Engineer: The site on this putative transcriptional regulator from Halobacteriales is largely helical and rich in acidic side chains, with basic and hydrophobic ones among them. How does a nanobody cover the greasy parts without burying a charge that has no partner?

The target is: MAEADHSSARDDEATTNDRFDDLVVDEGPTLDNALTCVFDIHHHEVRTYNALLDRPASTVAELSAELDRDRSNVNRSLATLREKGLARRERRLLDGGGHVYQYSATPLSETRELLHDTLEAWATTAHEEIETFDPSP

The starting nanobody is: EVQLVESGGGVVQPGGSLRLSCVASRIKVSSRPMAWYRQTPGNQRDWLATILTSGRTRYADSVKGRFTVSRDNAKNTVYLQMNSLRPEDTALYYCRDYVFDYWGQGTLVTVSS

A model of the two together, with the target as the first chain:
Amino acid sequence: MAEADHSSARDDEATTNDRFDDLVVDEGPTLDNALTCVFDIHHHEVRTYNALLDRPASTVAELSAELDRDRSNVNRSLATLREKGLARRERRLLDGGGHVYQYSATPLSETRELLHDTLEAWATTAHEEIETFDPSP
Amino acid sequence: EVQLVESGGGVVQPGGSLRLSCVASRIKVSSRPMAWYRQTPGNQRDWLATILTSGRTRYADSVKGRFTVSRDNAKNTVYLQMNSLRPEDTALYYCRDYVFDYWGQGTLVTVSS
């Protein structure tokens, strides 16, 4: 009985430590995770951003083939990236009188700068909120 | 409540200039990156310019050299100076706070001859 209680207490502490270790090991900080946390973008947007870093000036058709996603889903991810300032679009006129859009990622150095600036500002704001937190209404 | 209020829009001829203002309440524009966007009907908002906490600026290629983002910390205001305006600059212009992802209501710019 006492050994089970001690083992249970150890299990609780080990479970807590295991969860902490799992968070550190399984979800360590990566650029993908930072983009998700700071910009509120998801897996498909991150994949699309990385594809644009690798191949600037891509069309939707090229991205659709590369990412193995249909065009409407790729367009949706591109729209999100443009709204977050992570991608830009240029129109290229075709010889036949039509046009096509080409997309490029915000250069990684500029994305890093905005990420750092936003994260630092967010952290400062969060500290101020923590200092003034009062659970009585 | 945090509010961003854009103003300064209007009707101008091609080649003209306008200065847009974005006045913020309950946040300091100097303490976070701020940005300008624009939107035409049926389209999403397009990023135009960002001013970082450091004061360093970035611009979309379509406006680089014609638009300048700045701020006046004493007035808690971010500006967009727009020169050499073109008909394709006709849009609703928005100010944005990156930290809380707040947006203003927008101010309309119409460039027509």

Analyst: The structures and outcomes here are model predictions, so experiments might show different effects on binding. Numbering runs sequentially along each chain, with no antibody scheme. Initially, the binder's CDR1 and CDR2 meet the target helix bearing E110, E113, L114 and D117. CDR3 reaches along it to T125, and the framework lies against the target's R82 and E83.

Engineer: Could Y98W, in CDR3, give the binder a tighter hold on the target?

Analyst: No, the predicted hold is looser. Tyrosine rests on the target's L114, while tryptophan also reaches F39, K84 and T118. But binder Q44 loses its contacts with A79 and R82, and binder D101 its salt bridge to K84. The larger ring may unsettle the surrounding fit.

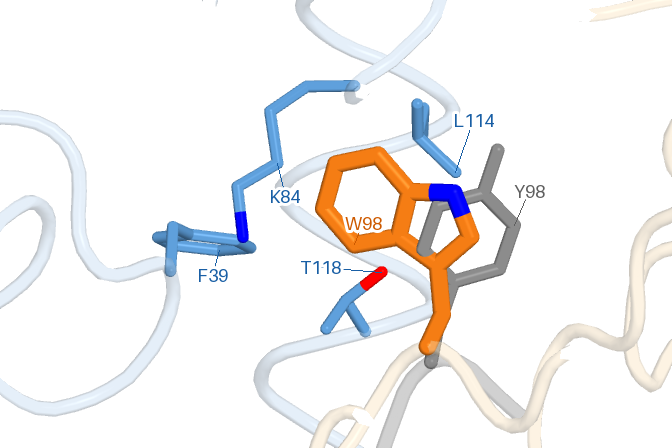
Y98W near target F39, K84, L114 and T118, with the old side chain gray, the new one orange and target residues blue. Dashes in these pictures mark polar contacts in a single prediction; the text counts only contacts that most of the models share.

Engineer: Which direction does binding move with S31R, in CDR1?

Analyst: Nowhere; the prediction stays about flat. Serine only grazes the target's A121. Arginine gains a salt bridge to E128, while binder W103 loses contact with E83. A charge pair at the rim may be worth little, since water competes for both partners. The starting design remains the running best.

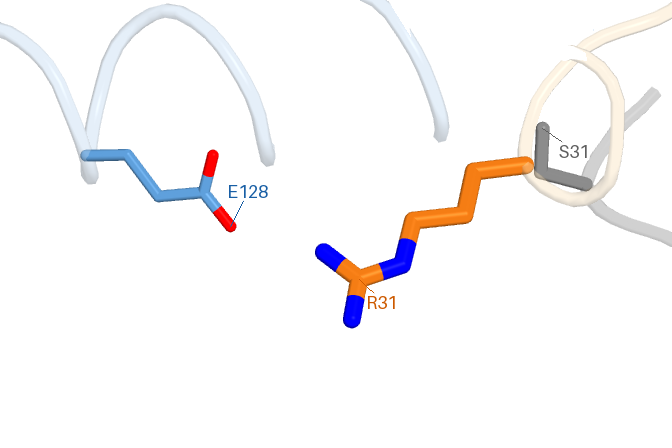
S31R with target E128.

Engineer: Does the mutant with L52I and R56F in CDR2, plus V99D in CDR3, bind less or more avidly than the running best?

Analyst: Far less avidly, by prediction, and it has no reliable placement. Originally, L52 lies against the target's E113, L114 and D117, R56 pairs with E113, and V99 covers A121 and W122. Removing a salt bridge or putting an acid against that hydrophobic patch could each hurt, but the mutations cannot be separated.

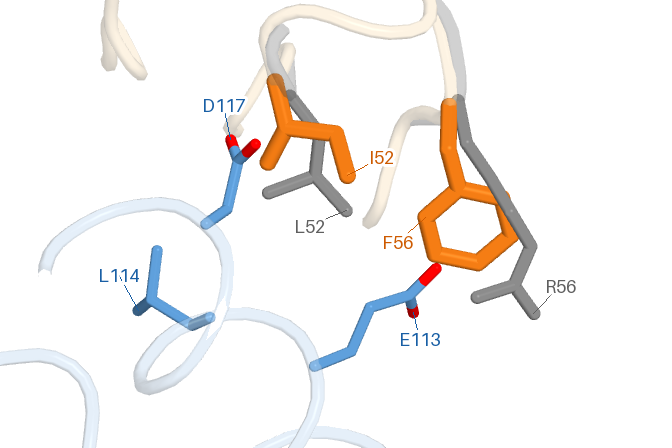
L52I and R56F laid onto the earlier pose, with target E113, L114 and D117.

Engineer: Could P33K, in CDR1, tighten the hold?

Analyst: No, the computed hold is far looser, with no dependable binding arrangement. Proline nestles against the target's L114, D117 and T118. Lysine might seem a partner for D117, but its long, charged side chain probably cannot fit that snug space.

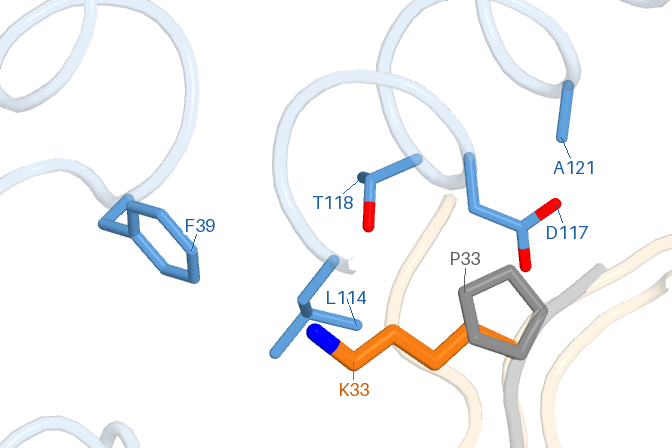
P33K laid onto the earlier pose, with target L114, D117 and T118.

Engineer: Which way does binding move with P33F together with R56H and R58L in CDR2?

Analyst: Sharply downward in the prediction, and the complex is left uncertain. A bulky ring replaces the compact proline, and the arginines that paired with the target's E113 and E110 are gone. Crowding at position 33 would fit the lysine result, though lost charge pairing may contribute.

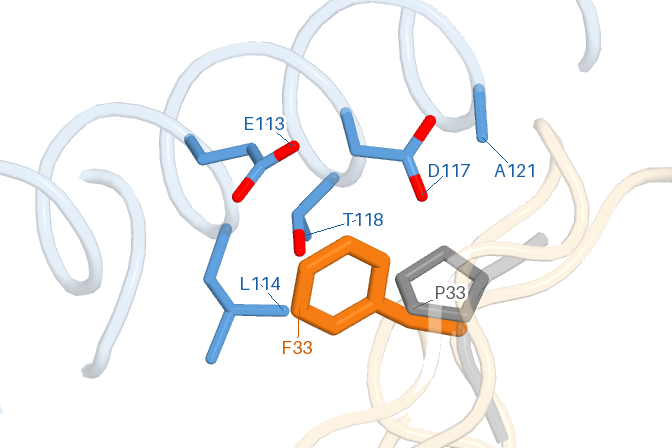
P33F laid onto the earlier pose, with target L114, D117 and T118.

Engineer: Is the mutant with R32F in CDR1, T53G in CDR2 and R58L less or more avid than the running best?

Analyst: About equally avid, as modelled. F32 settles against the target's A121, which arginine only brushed. G53 keeps the backbone hydrogen bond to D117 but loses the side-chain one. L58 still touches E110, without a salt bridge. Those polar contacts look dispensable here, although gains could be masking losses.

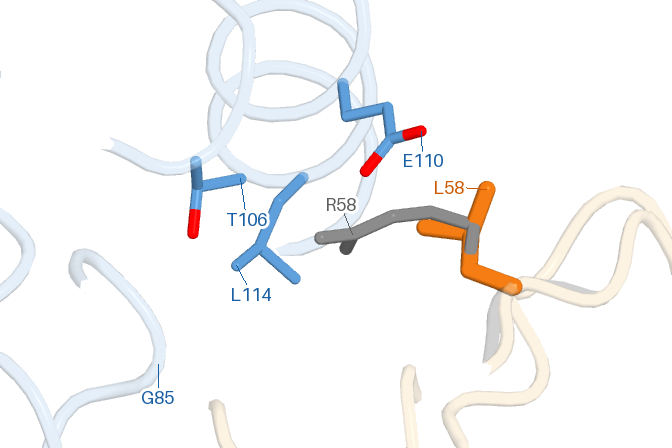
R58L with target E110 and L114.

Engineer: Could S31Y, R58K and Y98F together give a tighter hold?

Analyst: No, a looser one is predicted. Y31 skims the target's A121 as serine did, and F98 keeps tyrosine's contact with L114. K58 leaves E110 and pairs with E113 instead. That is the most visible change, but this mutant does not isolate it.

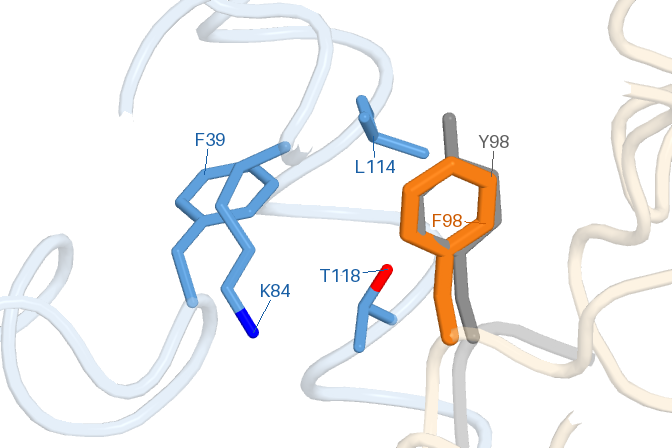
Y98F with target F39, K84, L114 and T118.

Engineer: Where does binding go with L52I plus Y98V and D101N in CDR3?

Analyst: Steeply downward, by prediction, with no trustworthy model of the complex. Both L52 and Y98 had touched the target's L114, and D101 had paired with K84. Reshaping that hydrophobic cover while removing the charge may be too much at once.

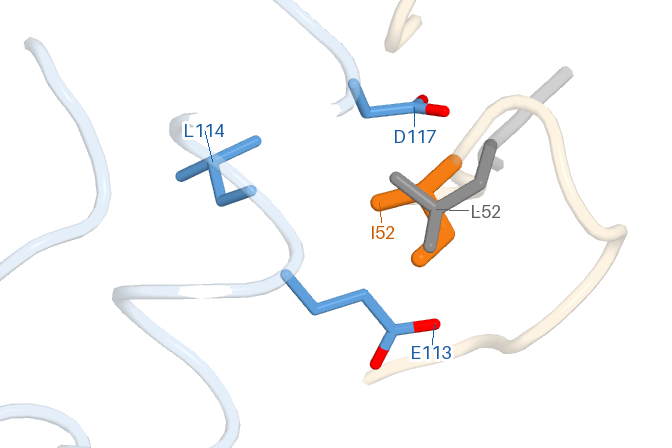
L52I laid onto the earlier pose, with target E113, L114 and D117.

Engineer: Does Y98V alone bind less or more avidly than the running best?

Analyst: Less avidly in the model, though the drop is smaller than with all three mutations. Valine scarcely reaches the target's L114 and T118, and binder D101 loses its bridge to K84. New contacts from binder V99 and F100 do not compensate. With tryptophan also unfavorable, position 98 seems to suit a medium-sized ring.

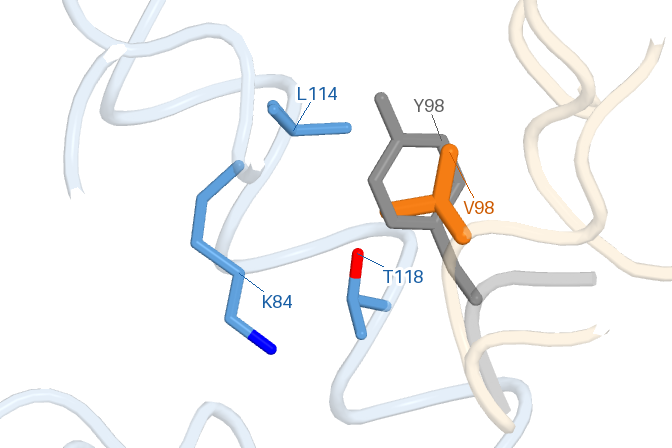
Y98V with target K84, L114 and T118.

Engineer: Could R58Y give the binder a tighter hold?

Analyst: Yes, the predicted hold is tighter, and this mutant becomes the running best. Tyrosine gives up arginine's salt bridge to the target's E110 but still lies against that residue, and it hydrogen-bonds to E113. A rigid ring with a polar tip plausibly covers this acidic surface at a lower cost in flexibility and lost water.

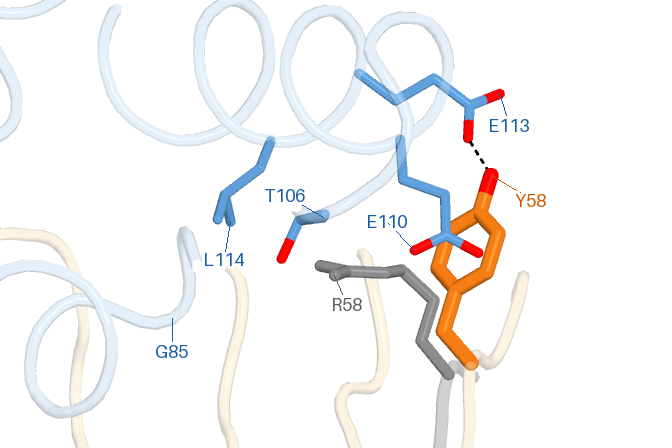
R58Y with target E110, E113 and L114.

Engineer: Which direction does binding take with P33M, the reversion Y58R, and R96Y in CDR3?

Analyst: Far downward in the prediction, with no clear placement. The reversion removes the favorable tyrosine, and Y96 replaces an arginine that bonded to the backbone of the target's E83 and K84. The starting design docked with R58, so suspicion falls on the other mutations, particularly another long side chain at position 33.

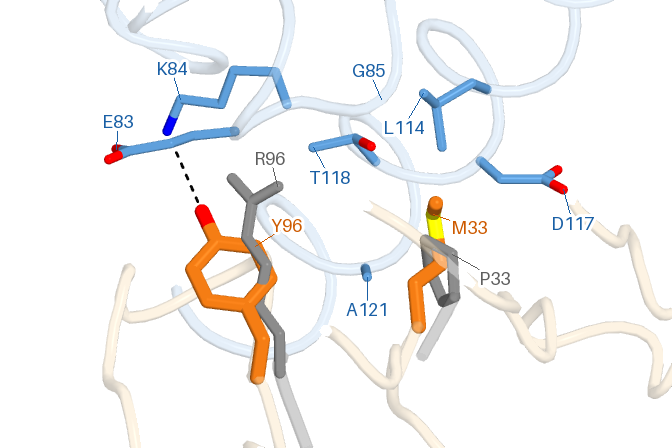
P33M and R96Y with target E83, K84, L114, D117 and T118.

Engineer: Is the L52E mutant less or more avid than the running best?

Analyst: It is predicted to be far less avid, and no convincing complex emerges. Leucine covers the target's L114 between E113 and D117. Glutamate would put a negative charge between those acids, so repulsion and lost hydrophobic contact are likely causes.

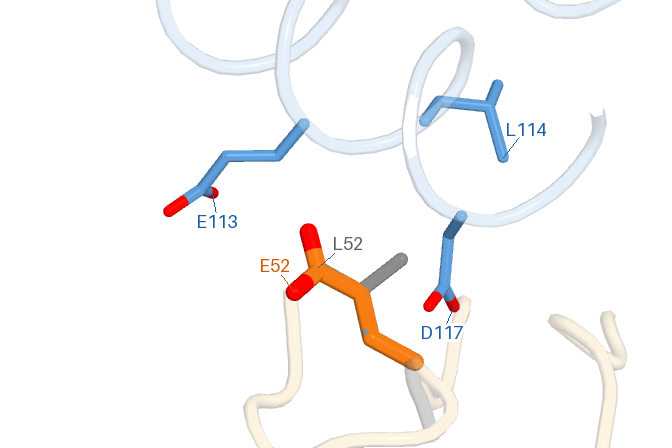
L52E laid onto the earlier pose, with target E113, L114 and D117.

Engineer: Could T53I tighten the hold?

Analyst: No, the computed hold stays similar, so threonine stays. Isoleucine loses the side-chain hydrogen bond to the target's D117 but still rests against it and keeps the backbone bond. As with glycine, this suggests that the backbone matters more here than the hydroxyl.

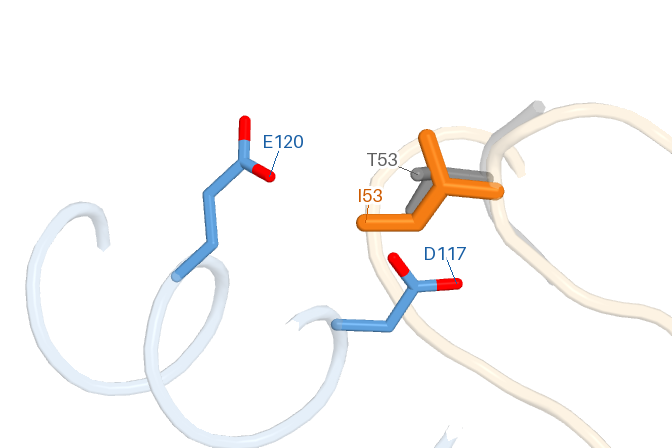
T53I with target D117 and E120.

Engineer: Which way does binding move with Y58K?

Analyst: Downward, by prediction. Lysine forms a salt bridge with the target's E110 but gives up tyrosine's hydrogen bond to E113. Binder Y37 also loses its bond to the G85 backbone, and T53 its close fit against D117. Tyrosine now outdoes both arginine and lysine, so opposite charge alone seems a poor guide here.

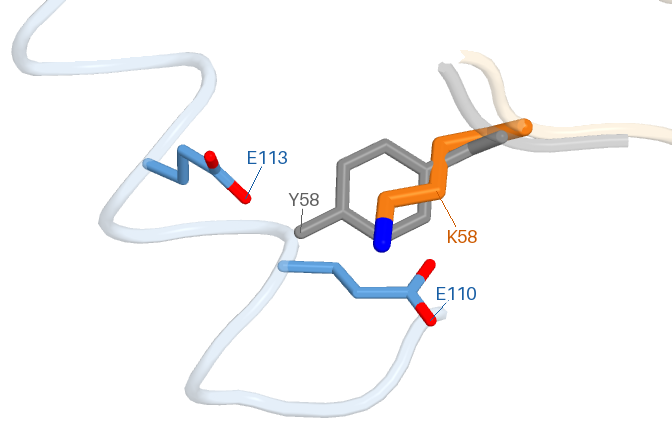
Y58K with target E110 and E113.

Engineer: Does the CDR3 mutant with R96H, Y98F and D101Y bind less or more avidly than the running best?

Analyst: More avidly, in the prediction, and it becomes the running best. H96 keeps a hydrogen bond to the target's E83 backbone without arginine's positive charge beside K84. F98 extends from L114 to K84 and G85, and its backbone bonds to T118. The binder's new Y101 lies against K84 in place of the salt bridge.

The framework contacts shift too: binder Y37 bonds to the R82 backbone, Q44 exchanges A79 for R89, and N43 reaches the target's own Y101. Less repulsion and better aromatic cover may explain the gain, but credit belongs to the set, especially as Y98F also appears in an earlier, unfavorable combination.

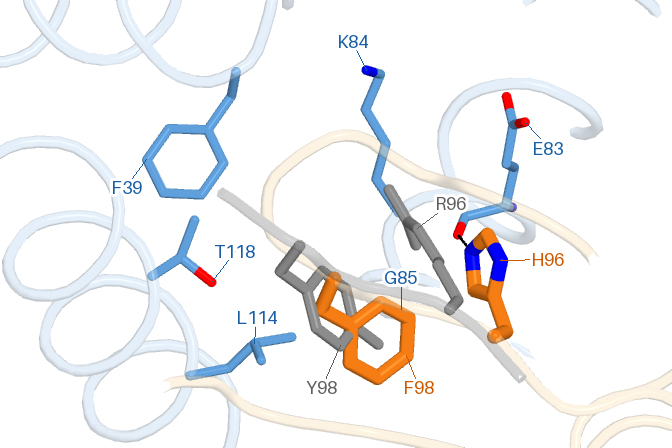
Y98F and R96H with target E83, K84, G85, L114 and T118.

Engineer: Could F100D, in CDR3, give a tighter hold?

Analyst: No, the modelled hold loosens. Phenylalanine lies against the target's W122 and T125, whereas aspartate finds no lasting partner. Binder F98 also loses its bond to T118. A new bond from binder R32 to T125 apparently cannot replace the hydrophobic cover.

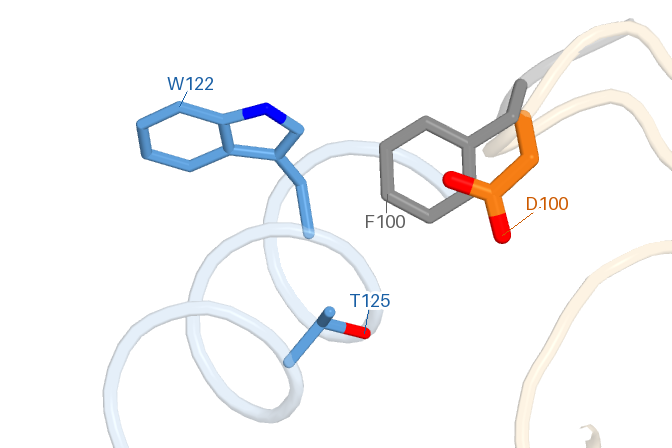
F100D with target W122 and T125.

Engineer: Which direction does binding move with H96K?

Analyst: Downward, as computed. Lysine keeps the bond to the target's E83 backbone and adds contact with that residue, but binder Q44 and F98 lose their bonds to R89 and T118. Restoring a full positive charge near the target's K84 may disturb the arrangement.

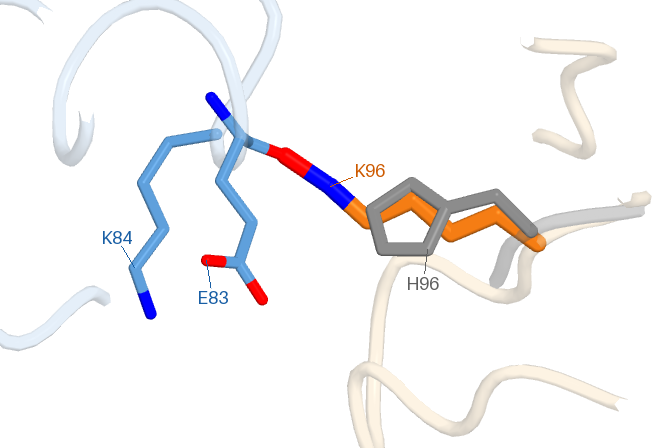
H96K with target E83 and K84.

Engineer: Is the H96N mutant less or more avid than the running best?

Analyst: Less avid, by prediction. Asparagine loses histidine's bond to the target's E83 backbone and makes no stable contact, while binder Y37 loses its bond to R82. Neutrality alone seems insufficient; histidine's reach and shape probably matter too.

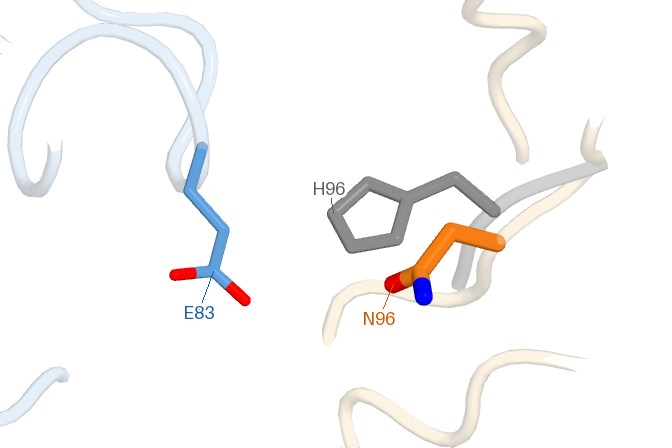
H96N with target E83.

Engineer: Which design is best overall?

Analyst: The one carrying R58Y, R96H, Y98F and D101Y. Its predicted binding is far better than the starting design's, and its interface is modelled with confidence.

Its sequence is: EVQLVESGGGVVQPGGSLRLSCVASRIKVSSRPMAWYRQTPGNQRDWLATILTSGRTYYADSVKGRFTVSRDNAKNTVYLQMNSLRPEDTALYYCHDFVFYYWGQGTLVTVSS

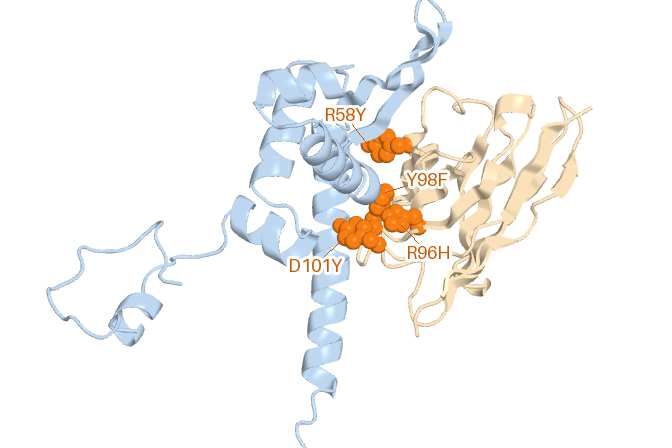
The final complex, with the target pale blue, the binder pale orange and the side chains that differ from the start as orange spheres.

Engineer: What does this target want from a binder?

Analyst: The predictions favor closely fitted, uncharged cover around the target's L114: compact proline at binder position 33, leucine at 52 and a medium-sized aromatic ring at 98. Binder V99 and F100 continue that cover over A121, W122 and T125.

Along the target's acidic stretch, they favor tyrosine at 58 against E110 and E113, with R56 still pairing with E113. Position 53 bonds to D117 through its backbone and appears tolerant of other side chains. Near the target's E83 and K84, they favor histidine at 96, accompanied by F98 and the binder's Y101. Framework residues Y37, Q44 and D46 supply polar contacts around R82 and R89, though these positions are never varied.

The changes to avoid are long or bulky side chains at 33, acids at 52 or 100, tryptophan or valine at 98, lysine at 58, and lysine or asparagine at 96. On this charged surface, the predictions favor a good fit over an added salt bridge.